Student: A glutamate in a loop of our target, a DUF721 domain-containing protein, meets both chains of an antibody Fv. I want to understand the site around it.

The target sequence is: MNWFAQLTRLILDFYRENPVELRQLQGLKACRLSRRWGVLRIECRDRQVAETLLAAQDLLKEPISELRIAHQINILVNGVLISSLVVDPTKLTFS

The starting antibody is: VH: QVQLVQSGAEVKKPGSSVKVSCKASGGTFRYYSIHWVRQAPGQGLEWIGRIIIIRDTTEYNQKFKGRATITADKSTSTAYMELSSLRSEDTAVYYCARTVIFGGFNFDYWGQGTLVTVSS VL: QIQLTQSPSSLSASVGDRVTITCSASSSVDDLYWYQQKPGKAPKAWIYYASNLASGVPSRFSGSGSGTDYTLTISSLQPEDFATYYCQQYDSLLYTFGGGTKVEIK

Folding the sequences together gives this model.
């Protein structure tokens, strides 16, 4: 199982019993996710996918915070940063 | 060993309320969803509702909305189900059971059950 | 909401018999689960994802099916298998049980 598929699954499974919220984050399936130095990088297929995720940014942030994945989310298209989102750092542990 | 231990049997009068507890041990409680399922004498299993611990969110079978309240206390790893406006047809064994975030939608561990008897 | 209909509601069988229990859903489901319950005891997880045996379940048990029609089969019934079996599913908001099938000694 590649590491990118694992991150997407963790985020979507957080909402597996919440179909309204889950639907809003389906755009993650059209993205490549990676994490380094506490930053989650989301490389989206196109601008439309990125805008869908930004519209649902609060739903995106919640699993990142609760599962302690990252303190910052960078959304990109073709290597170009579209937006950078701050996640509540008080919930992060480095251990 | 994951274990769910429930509070003891209760005898209640019609119109009153009951609150049953379910204490979890042997795993990571924040990753659980705690479900409540009841079984009237000689009858099948009936799902009441559940709480997703990490999200602190509840969902209820429509039949029980307005009467059932499910809560949890993370510090004691204990979930609760309160049923109000009790009637004789609420006489049943009440079970708690768990699912795990990232696991299946099956109830892999169950509490021992709590008999609630509603009689005048 | 999806309803699960189990058949038969009860059956009598002898040790060594092959027993088949069905669970029919009112519309297609992705995952179906089975539980064994003995009198006075909590249910036990028995089969998950229609065909996978839970830990400790004897190999004489099997599950199959997809869509709306699912079965639990006991290839050679043993004395400890006399119990009530329930199917269960999850749709988007609801967990639903079948009505149960009681397996009794003949």
């Amino acid at each position: 199982m590649n590491w990118f598929a694992q991150l997407t699954r963790l985020i979507l499974d957080f909402y597996r019993e919440n179909p309204v919220e889950l639907r809003q984050l389906q755009g993650l399936k059209a993205c490549r996710l990676s994490r380094r130095w506490g930053v989650l990088r989301i490389e989206c297929r196109d601008r439309q996918v990125a805008e869908t995720l930004l519209a649902a940014q609060d739903l995106l942030k919640e699993p990142i915070s609760e599962l302690r994945i990252a303190h910052q989310i960078n959304i990109l298209v073709n290597g170009v940063l579209i937006s950078s989102l701050v996640v509540d750092p008080t919930k992060l542990t480095f251990s | 060993q994951v274990q769910l231990v429930q509070s003891g049997a209760e005898v209640k009068k019609p119109g009153s309320s009951v609150k049953v507890s379910c204490k979890a041990s042997g795993g990571t409680f924040r990753y659980y969803s705690i479900h409540w399922v009841r079984q009237a004498p000689g009858q099948g299993l009936e799902w009441i509702g559940r709480i997703i611990i990490i999200r602190d969110t509840t969902e209820y079978n429509q039949k029980f909305k307005g009467r059932a309240t499910i809560t949890a206390d993370k510090s004691t790893s204990t979930a609760y189900m309160e049923l109000s406006s009790l009637r004789s047809e609420d006489t049943a064994v009440y079970y708690c059971a768990r699912t795990v975030i990232f696991g299946g939608f099956n109830f892999d561990y169950w509490g021992q059950g709590t008999l609630v008897t509603v009689s005048s | 909401q999806i309803q699960l209909t189990q058949s038969p509601s009860s059956l009598s069988a002898s040790v060594g018999d092959r027993v088949t229990i069905t669970c029919s859903a009112s519309s297609s489901v992705d995952d179906l689960y089975w539980y064994q319950q003995k009198p006075g005891k909590a249910p036990k997880a028995w089969i998950y994802y229609a065909s996978n045996l839970a830990s400790g379940v004897p190999s004489r048990f099997s599950g199959s099916g997809s869509g709306t029609d699912y079965t639990l089969t006991i290839s050679s019934l043993q004395p400890e298998d006399f119990a009530t079996y329930y199917c269960q599913q999850y749709d988007s908001l609801l967990y639903t049980f079948g009505g149960g099938t009681k397996v009794e000694i003949k």

Tutor: That residue is Glu17. Target residues take no prefix, while H: and L: mark the antibody's heavy and light chains, each numbered sequentially. Every structure and change in binding here is predicted rather than measured. We compare each design with the parent sequence, meaning the best one so far.

Student: How does H:Phe105His affect the thermodynamic favourability of binding?

Tutor: It is predicted to drop sharply. In CDR-H3, H:Phe105 rests against Arg16 and Glu17, and the histidine design has no reliable bound arrangement. A smaller, more polar ring may cover those side chains less well.

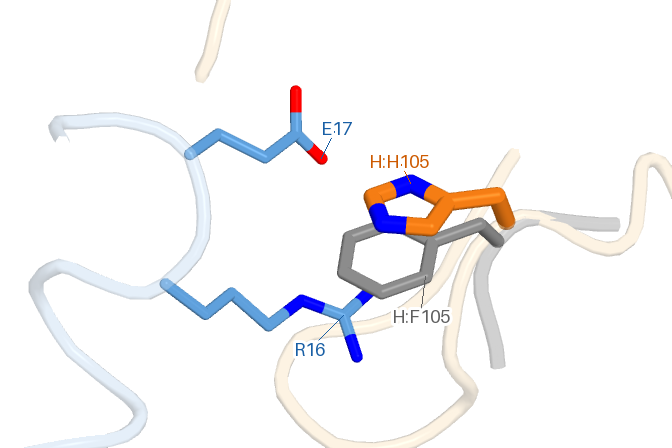
H:Phe105His overlaid on the parent's pose, with the old side chain gray, the new one orange, and target residues Arg16 and Glu17 blue. In every panel, a dashed line is a polar contact in that particular model; some don't hold up in repeat predictions, and the text doesn't count them.

Student: Is the H:Arg55Leu design worse at binding than the parent sequence?

Tutor: Yes, far worse in the prediction. This CDR-H2 arginine lies against Phe14 and Tyr15, hydrogen-bonds to Asn18 and forms a salt bridge with Glu62. Leucine can make neither polar interaction, which may be why no convincing complex emerges.

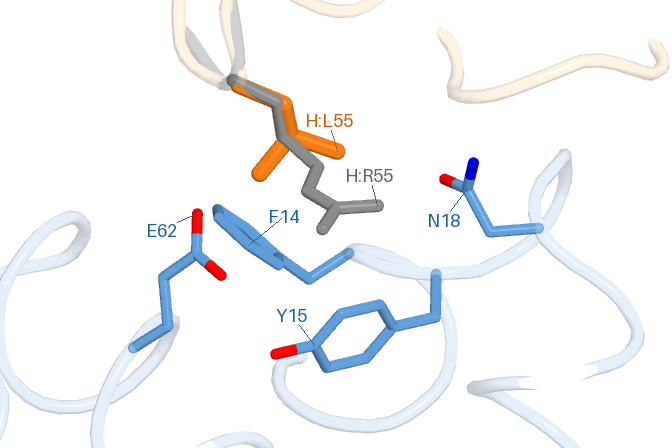
H:Arg55Leu overlaid on the parent's pose, beside target Phe14, Tyr15, Asn18 and Glu62.

Student: Quick check on H:Arg55Met: gain, loss, or wash?

Tutor: A large predicted loss, with the antibody's placement uncertain. Methionine is long and flexible, so it could in principle follow arginine along Phe14 and Tyr15. It lacks the charged, hydrogen-bonding tip for Asn18 and Glu62, however, which suggests that packing alone is insufficient.

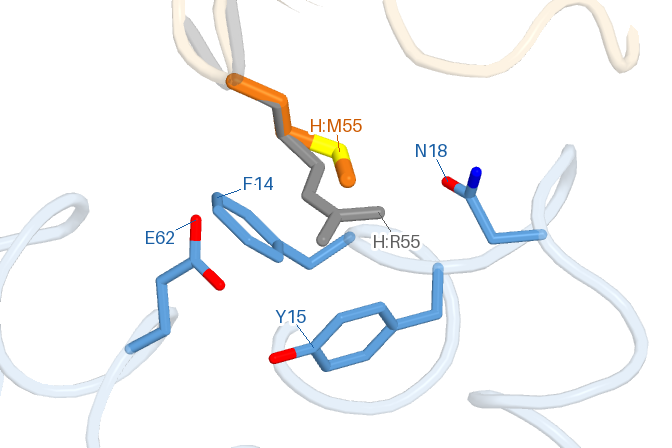
H:Arg55Met superimposed on the parent's pose, with target Phe14, Tyr15, Asn18 and Glu62.

Student: Does the design with H:Ile52Tyr and H:Val100Ala bind more tightly than the parent sequence?

Tutor: Yes, it is predicted to bind more tightly, and it becomes the parent sequence. H:Ile52 only grazes Glu17 and Asn18, whereas tyrosine packs against Phe14 and hydrogen-bonds to its backbone. H:Val100 has a backbone hydrogen bond to Arg16, which alanine replaces with a faint contact.

Elsewhere, H:Ser33 gains a hydrogen bond to Glu17, and H:Arg50 packs against that glutamate and bonds to its backbone, while H:Phe105 loses its packing there. Tyrosine's ring and hydroxyl offer a plausible explanation, but the mutations arrive together, so neither can take the credit.

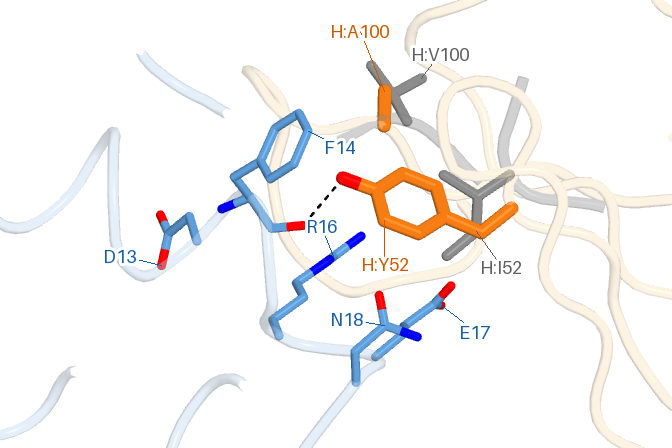
H:Ile52Tyr and H:Val100Ala with target Asp13, Phe14, Arg16, Glu17 and Asn18.

Student: What does H:Arg55Tyr do to the strength of the complex?

Tutor: It is expected to weaken it greatly. In this parent, H:Arg55 keeps its earlier partners and also has packing and a salt bridge with Glu21. The tyrosine design cannot be placed reliably. A ring might suit Phe14 and Tyr15, but it offers no positive charge to Glu21 and Glu62.

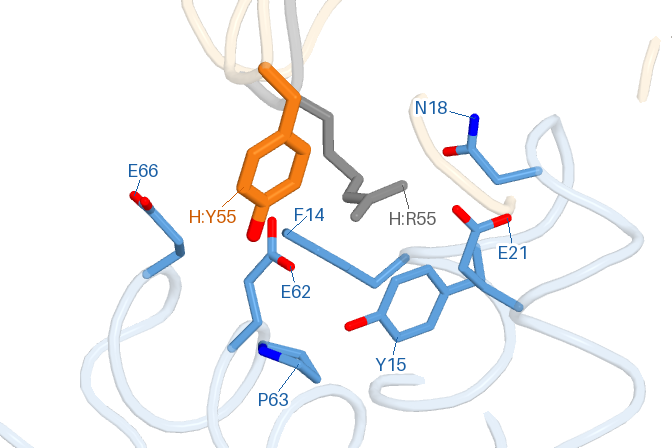
H:Arg55Tyr overlaid on the parent's pose, near target Phe14, Tyr15, Asn18, Glu21 and Glu62.

Student: Tell me whether H:Arg50Tyr raises, lowers, or preserves binding.

Tutor: It lowers predicted binding steeply. H:Arg50 in CDR-H2 holds Glu17 through a salt bridge, packing and a hydrogen bond to its backbone. With tyrosine there is no dependable binding geometry, probably because the glutamate loses its countercharge.

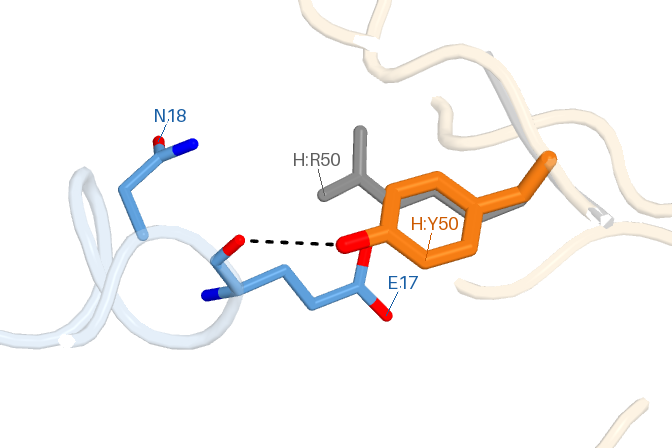
H:Arg50Tyr beside target Glu17 and Asn18.

Student: How does the favourability of binding respond to H:His35Arg together with H:Arg50His?

Tutor: The computed favourability goes far down. H:His35 in CDR-H1 only brushes Glu17, while H:Arg50 is its charged partner, and the double mutant has no trustworthy bound structure. An arginine at 35 apparently cannot stand in for the one at 50, though either mutation could be harmful.

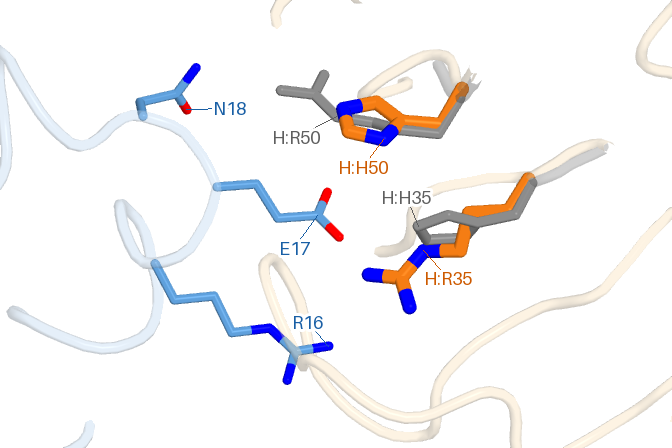
H:His35Arg and H:Arg50His overlaid on the parent's pose, with target Arg16, Glu17 and Asn18.

Student: Is H:Ser33Trp a poorer binder than the parent sequence?

Tutor: Yes, it is predicted to be much poorer. The small CDR-H1 serine hydrogen-bonds to Glu17. Tryptophan removes that hydroxyl and probably crowds the glutamate's other partners, although the modelled complex is too uncertain to show this.

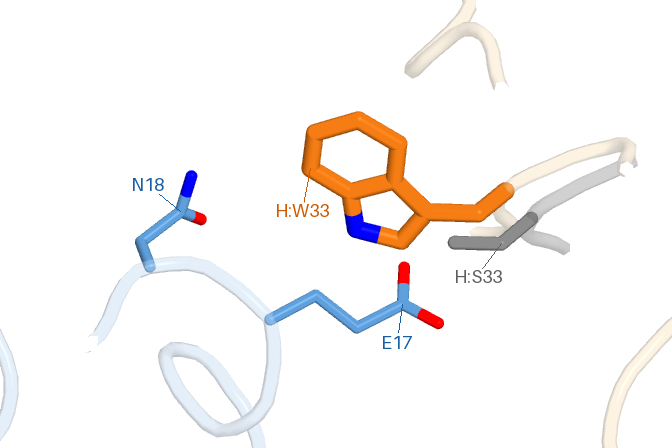
H:Ser33Trp superimposed on the parent's pose, beside target Glu17 and Asn18.

Student: And H:Arg30Glu: gain, loss, or wash?

Tutor: A heavy loss in predicted binding. H:Arg30 in CDR-H1 forms a salt bridge with Glu66 and hydrogen-bonds to its backbone, despite sitting near the like-charged Arg68. Reversing the charge leaves no credible docking arrangement. Any attraction to Arg68 seems outweighed by setting an acid against Glu66.

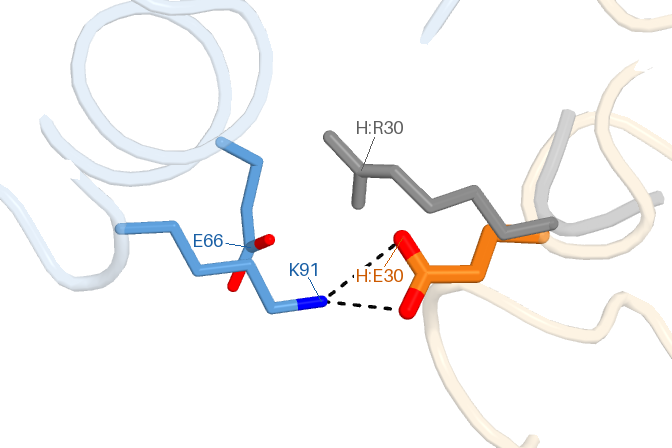
H:Arg30Glu with target Glu66 and Lys91.

Student: Does H:Arg55Lys hold the target more tightly than the parent sequence does?

Tutor: No, modelled binding is far weaker, with no well-defined complex. Lysine retains the positive charge for Glu21 and Glu62, so charge alone appears insufficient. Arginine's flat guanidinium group can donate hydrogen bonds in several directions, which may let it serve those acids and Asn18 while packing beside the aromatic rings.

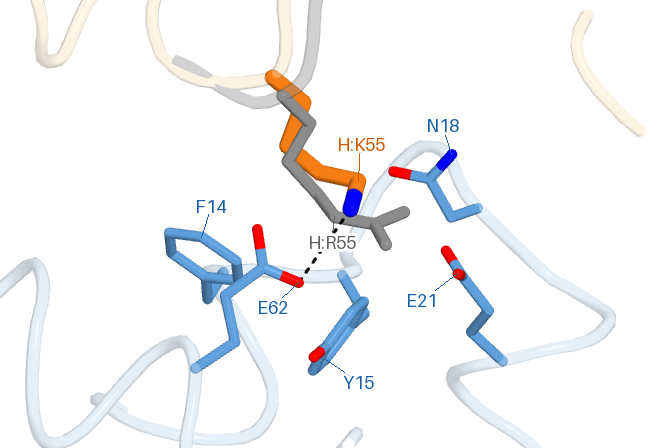
H:Arg55Lys among target Phe14, Tyr15, Asn18, Glu21 and Glu62.

Student: What happens to the strength of the complex with H:Arg55Asn?

Tutor: It weakens severely in the prediction, and the bound position is unresolved. Asparagine can form hydrogen bonds, but it is neutral and probably too short to span arginine's partners, from Phe14 and Tyr15 to Asn18 and the glutamates.

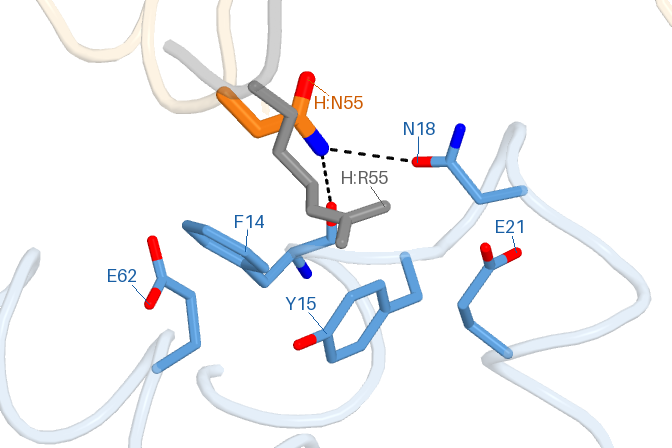
H:Arg55Asn with target Phe14, Tyr15, Asn18, Glu21 and Glu62.

Student: Does H:Gly104Gln raise, lower, or preserve binding?

Tutor: It raises predicted binding and joins the parent sequence. The CDR-H3 glycine has only a glancing contact with Arg16 by now, and glutamine makes no persistent contact with the target. Nearby, H:Ile101 gains packing against Leu67. The loop may settle differently, but contacts at position 104 itself do not explain the gain.

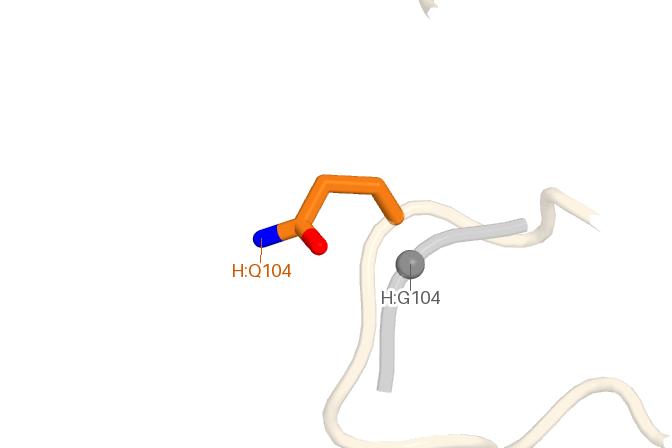
H:Gly104Gln, with no target residue near enough to be drawn.

Student: How is the thermodynamic favourability of binding affected by H:Ile54Lys?

Tutor: It is computed to fall a long way. H:Ile54 in CDR-H2 nestles against Phe14 and Glu66, and the lysine design finds no reliable fit. Although lysine could in principle pair with the glutamate, this spot seems to need compact hydrophobic packing.

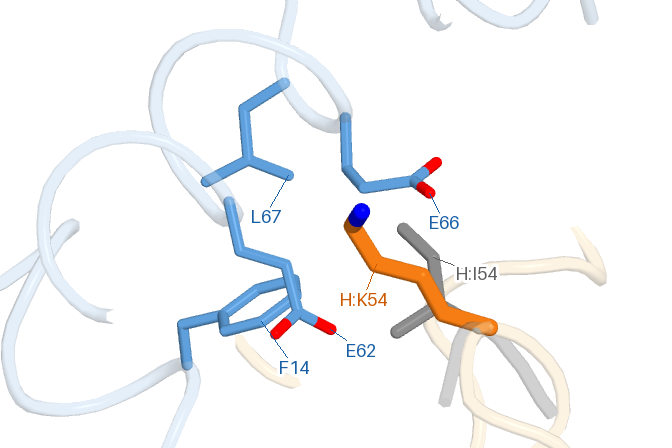
H:Ile54Lys overlaid on the parent's pose, with target Phe14, Glu62, Glu66 and Leu67.

Student: Is the design with L:Ser92Phe and L:Tyr95Val worse at binding than the parent sequence?

Tutor: Yes, the prediction is much worse. In CDR-L3, L:Ser92 skims Pro19 and L:Tyr95 hydrogen-bonds to Glu17. Valine cannot supply that bond, and phenylalanine may be too bulky beside the proline. Without a dependable structure or either single mutant, the blame stays unassigned.

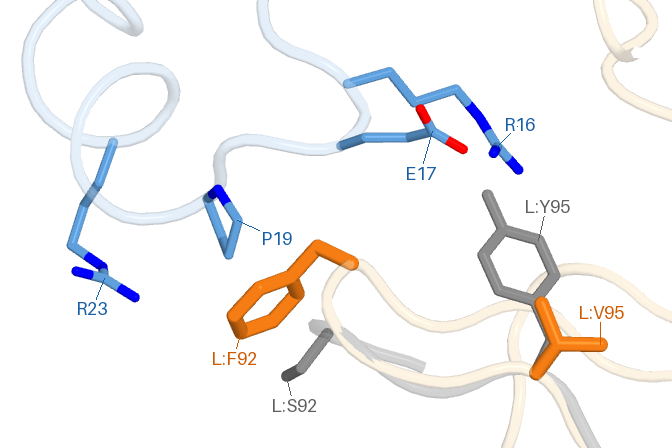
L:Ser92Phe and L:Tyr95Val overlaid on the parent's pose, near target Arg16, Glu17, Pro19 and Arg23.

Student: Is H:Ile101Leu a gain, a loss, or a wash?

Tutor: A predicted gain, so it enters the parent sequence. Isoleucine at this CDR-H3 position contacts Phe14 and Leu67, and leucine keeps both while adding Asp13. In the light chain, L:Tyr90 gains packing against Glu17, and L:Ser92 against Pro19. Moving the branch one carbon outward preserves size and hydrophobicity, so the benefit probably comes from shape.

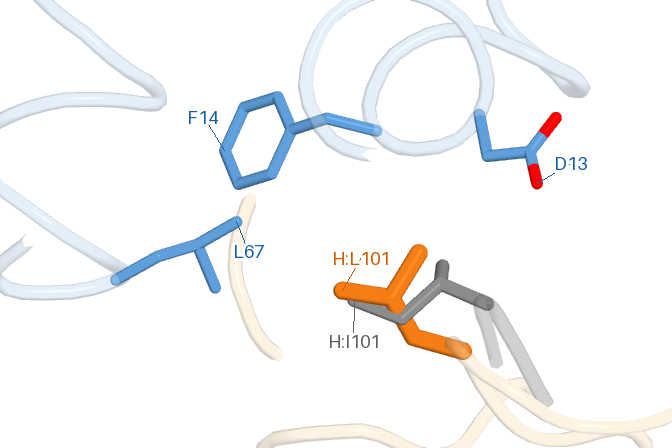
H:Ile101Leu with target Asp13, Phe14 and Leu67.

Student: Does the H:Ile54Leu design bind more tightly than the parent sequence?

Tutor: No, binding is predicted to be weaker. Leucine still meets Phe14 and Glu66, but H:Arg30 loses its hydrogen bond to the Glu66 backbone, and H:Arg55 its packing against Glu21. Isoleucine's branching close to the backbone may help seat these neighbouring arginines.

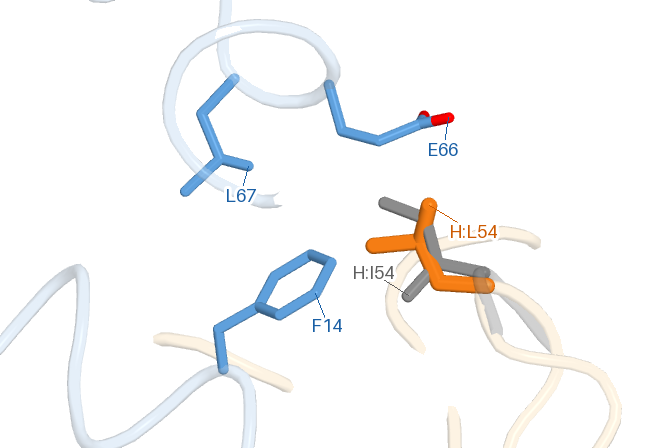
H:Ile54Leu beside target Phe14, Glu66 and Leu67.

Student: What do H:Ile54Trp and L:Asp31Glu together do to the strength of the complex?

Tutor: They weaken the modelled complex greatly. Tryptophan retains packing with Phe14 and Glu66 and adds a hydrogen bond to Glu62, while the CDR-L1 glutamate keeps aspartate's salt bridge with Arg16. H:Arg30 and H:Tyr31 gain packing against Glu66, and H:Tyr31 hydrogen-bonds to it too.

Against that, H:Arg30 loses its bond to the Glu66 backbone, and the packing of L:Tyr90 with Glu17 and L:Ser92 with Pro19 disappears. The large ring may shift the antibody at the light chain's expense, though the mutations' effects cannot be separated. New contacts need not mean a better fit.

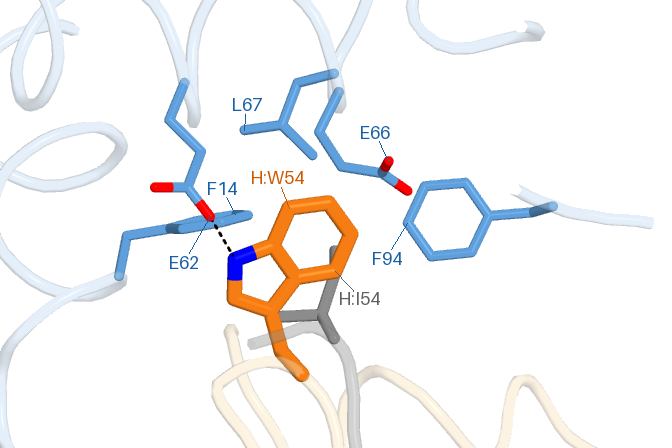
H:Ile54Trp with target Phe14, Glu62, Glu66, Leu67 and Phe94.

Student: Tell me whether H:Leu101Gln raises, lowers, or preserves binding.

Tutor: It lowers expected binding drastically. Leucine lies against Asp13, Phe14 and Leu67, whereas the glutamine design has no convincing placement. A polar amide is probably costly to bury against the hydrophobic Phe14 and Leu67.

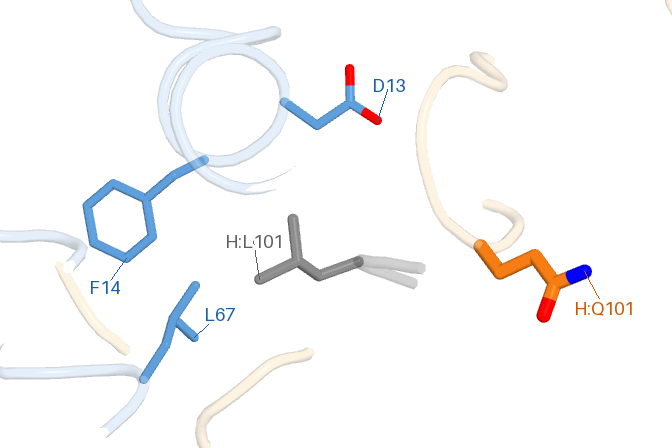
H:Leu101Gln superimposed on the parent's pose, with target Asp13, Phe14 and Leu67.

Student: Which design comes out best overall?

Tutor: The one carrying H:Ile52Tyr, H:Val100Ala, H:Ile101Leu and H:Gly104Gln. It is predicted to bind far better than the starting antibody, and its interface is modelled with confidence.

Its sequence is: VH: QVQLVQSGAEVKKPGSSVKVSCKASGGTFRYYSIHWVRQAPGQGLEWIGRIYIIRDTTEYNQKFKGRATITADKSTSTAYMELSSLRSEDTAVYYCARTALFGQFNFDYWGQGTLVTVSS VL: QIQLTQSPSSLSASVGDRVTITCSASSSVDDLYWYQQKPGKAPKAWIYYASNLASGVPSRFSGSGSGTDYTLTISSLQPEDFATYYCQQYDSLLYTFGGGTKVEIK

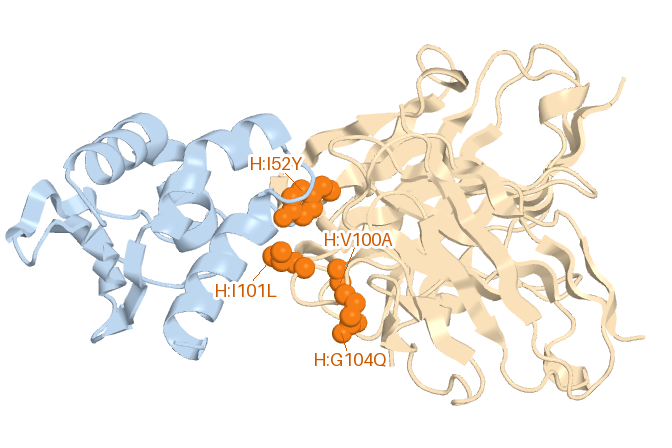
The whole final complex, with the target pale blue, the antibody pale orange, and side chains that differ from the start as orange spheres.

Student: So what does this target want from a binder?

Tutor: The predictions favour surrounding Glu17 with a positive charge from H:Arg50 and hydroxyls from the small H:Ser33 and the aromatic L:Tyr95. Next door, Arg16 takes an acid, L:Asp31, along with hydrogen bonds from L:Tyr33 and L:Tyr90 and a nonpolar ring at H:Phe105. For the helical glutamates they favour arginines, with H:Arg30 at Glu66 and H:Arg55 between Glu21 and Glu62.

On the hydrophobic surface, they favour closely fitted shapes: isoleucine at H:54 and leucine at H:101 against Phe14, with H:Phe102 covering Leu10 and Leu67. H:Tyr52, which reaches the Phe14 backbone, is favoured in combination with H:Ala100, and H:Gln104 seems to help indirectly.

They argue against replacing those arginines, even with lysine at H:55, and against an acid facing Glu66, bulk at H:33, or polar side chains in the packing positions H:54, H:101 and H:105. Even the choice between isoleucine and leucine has to be made separately for each position.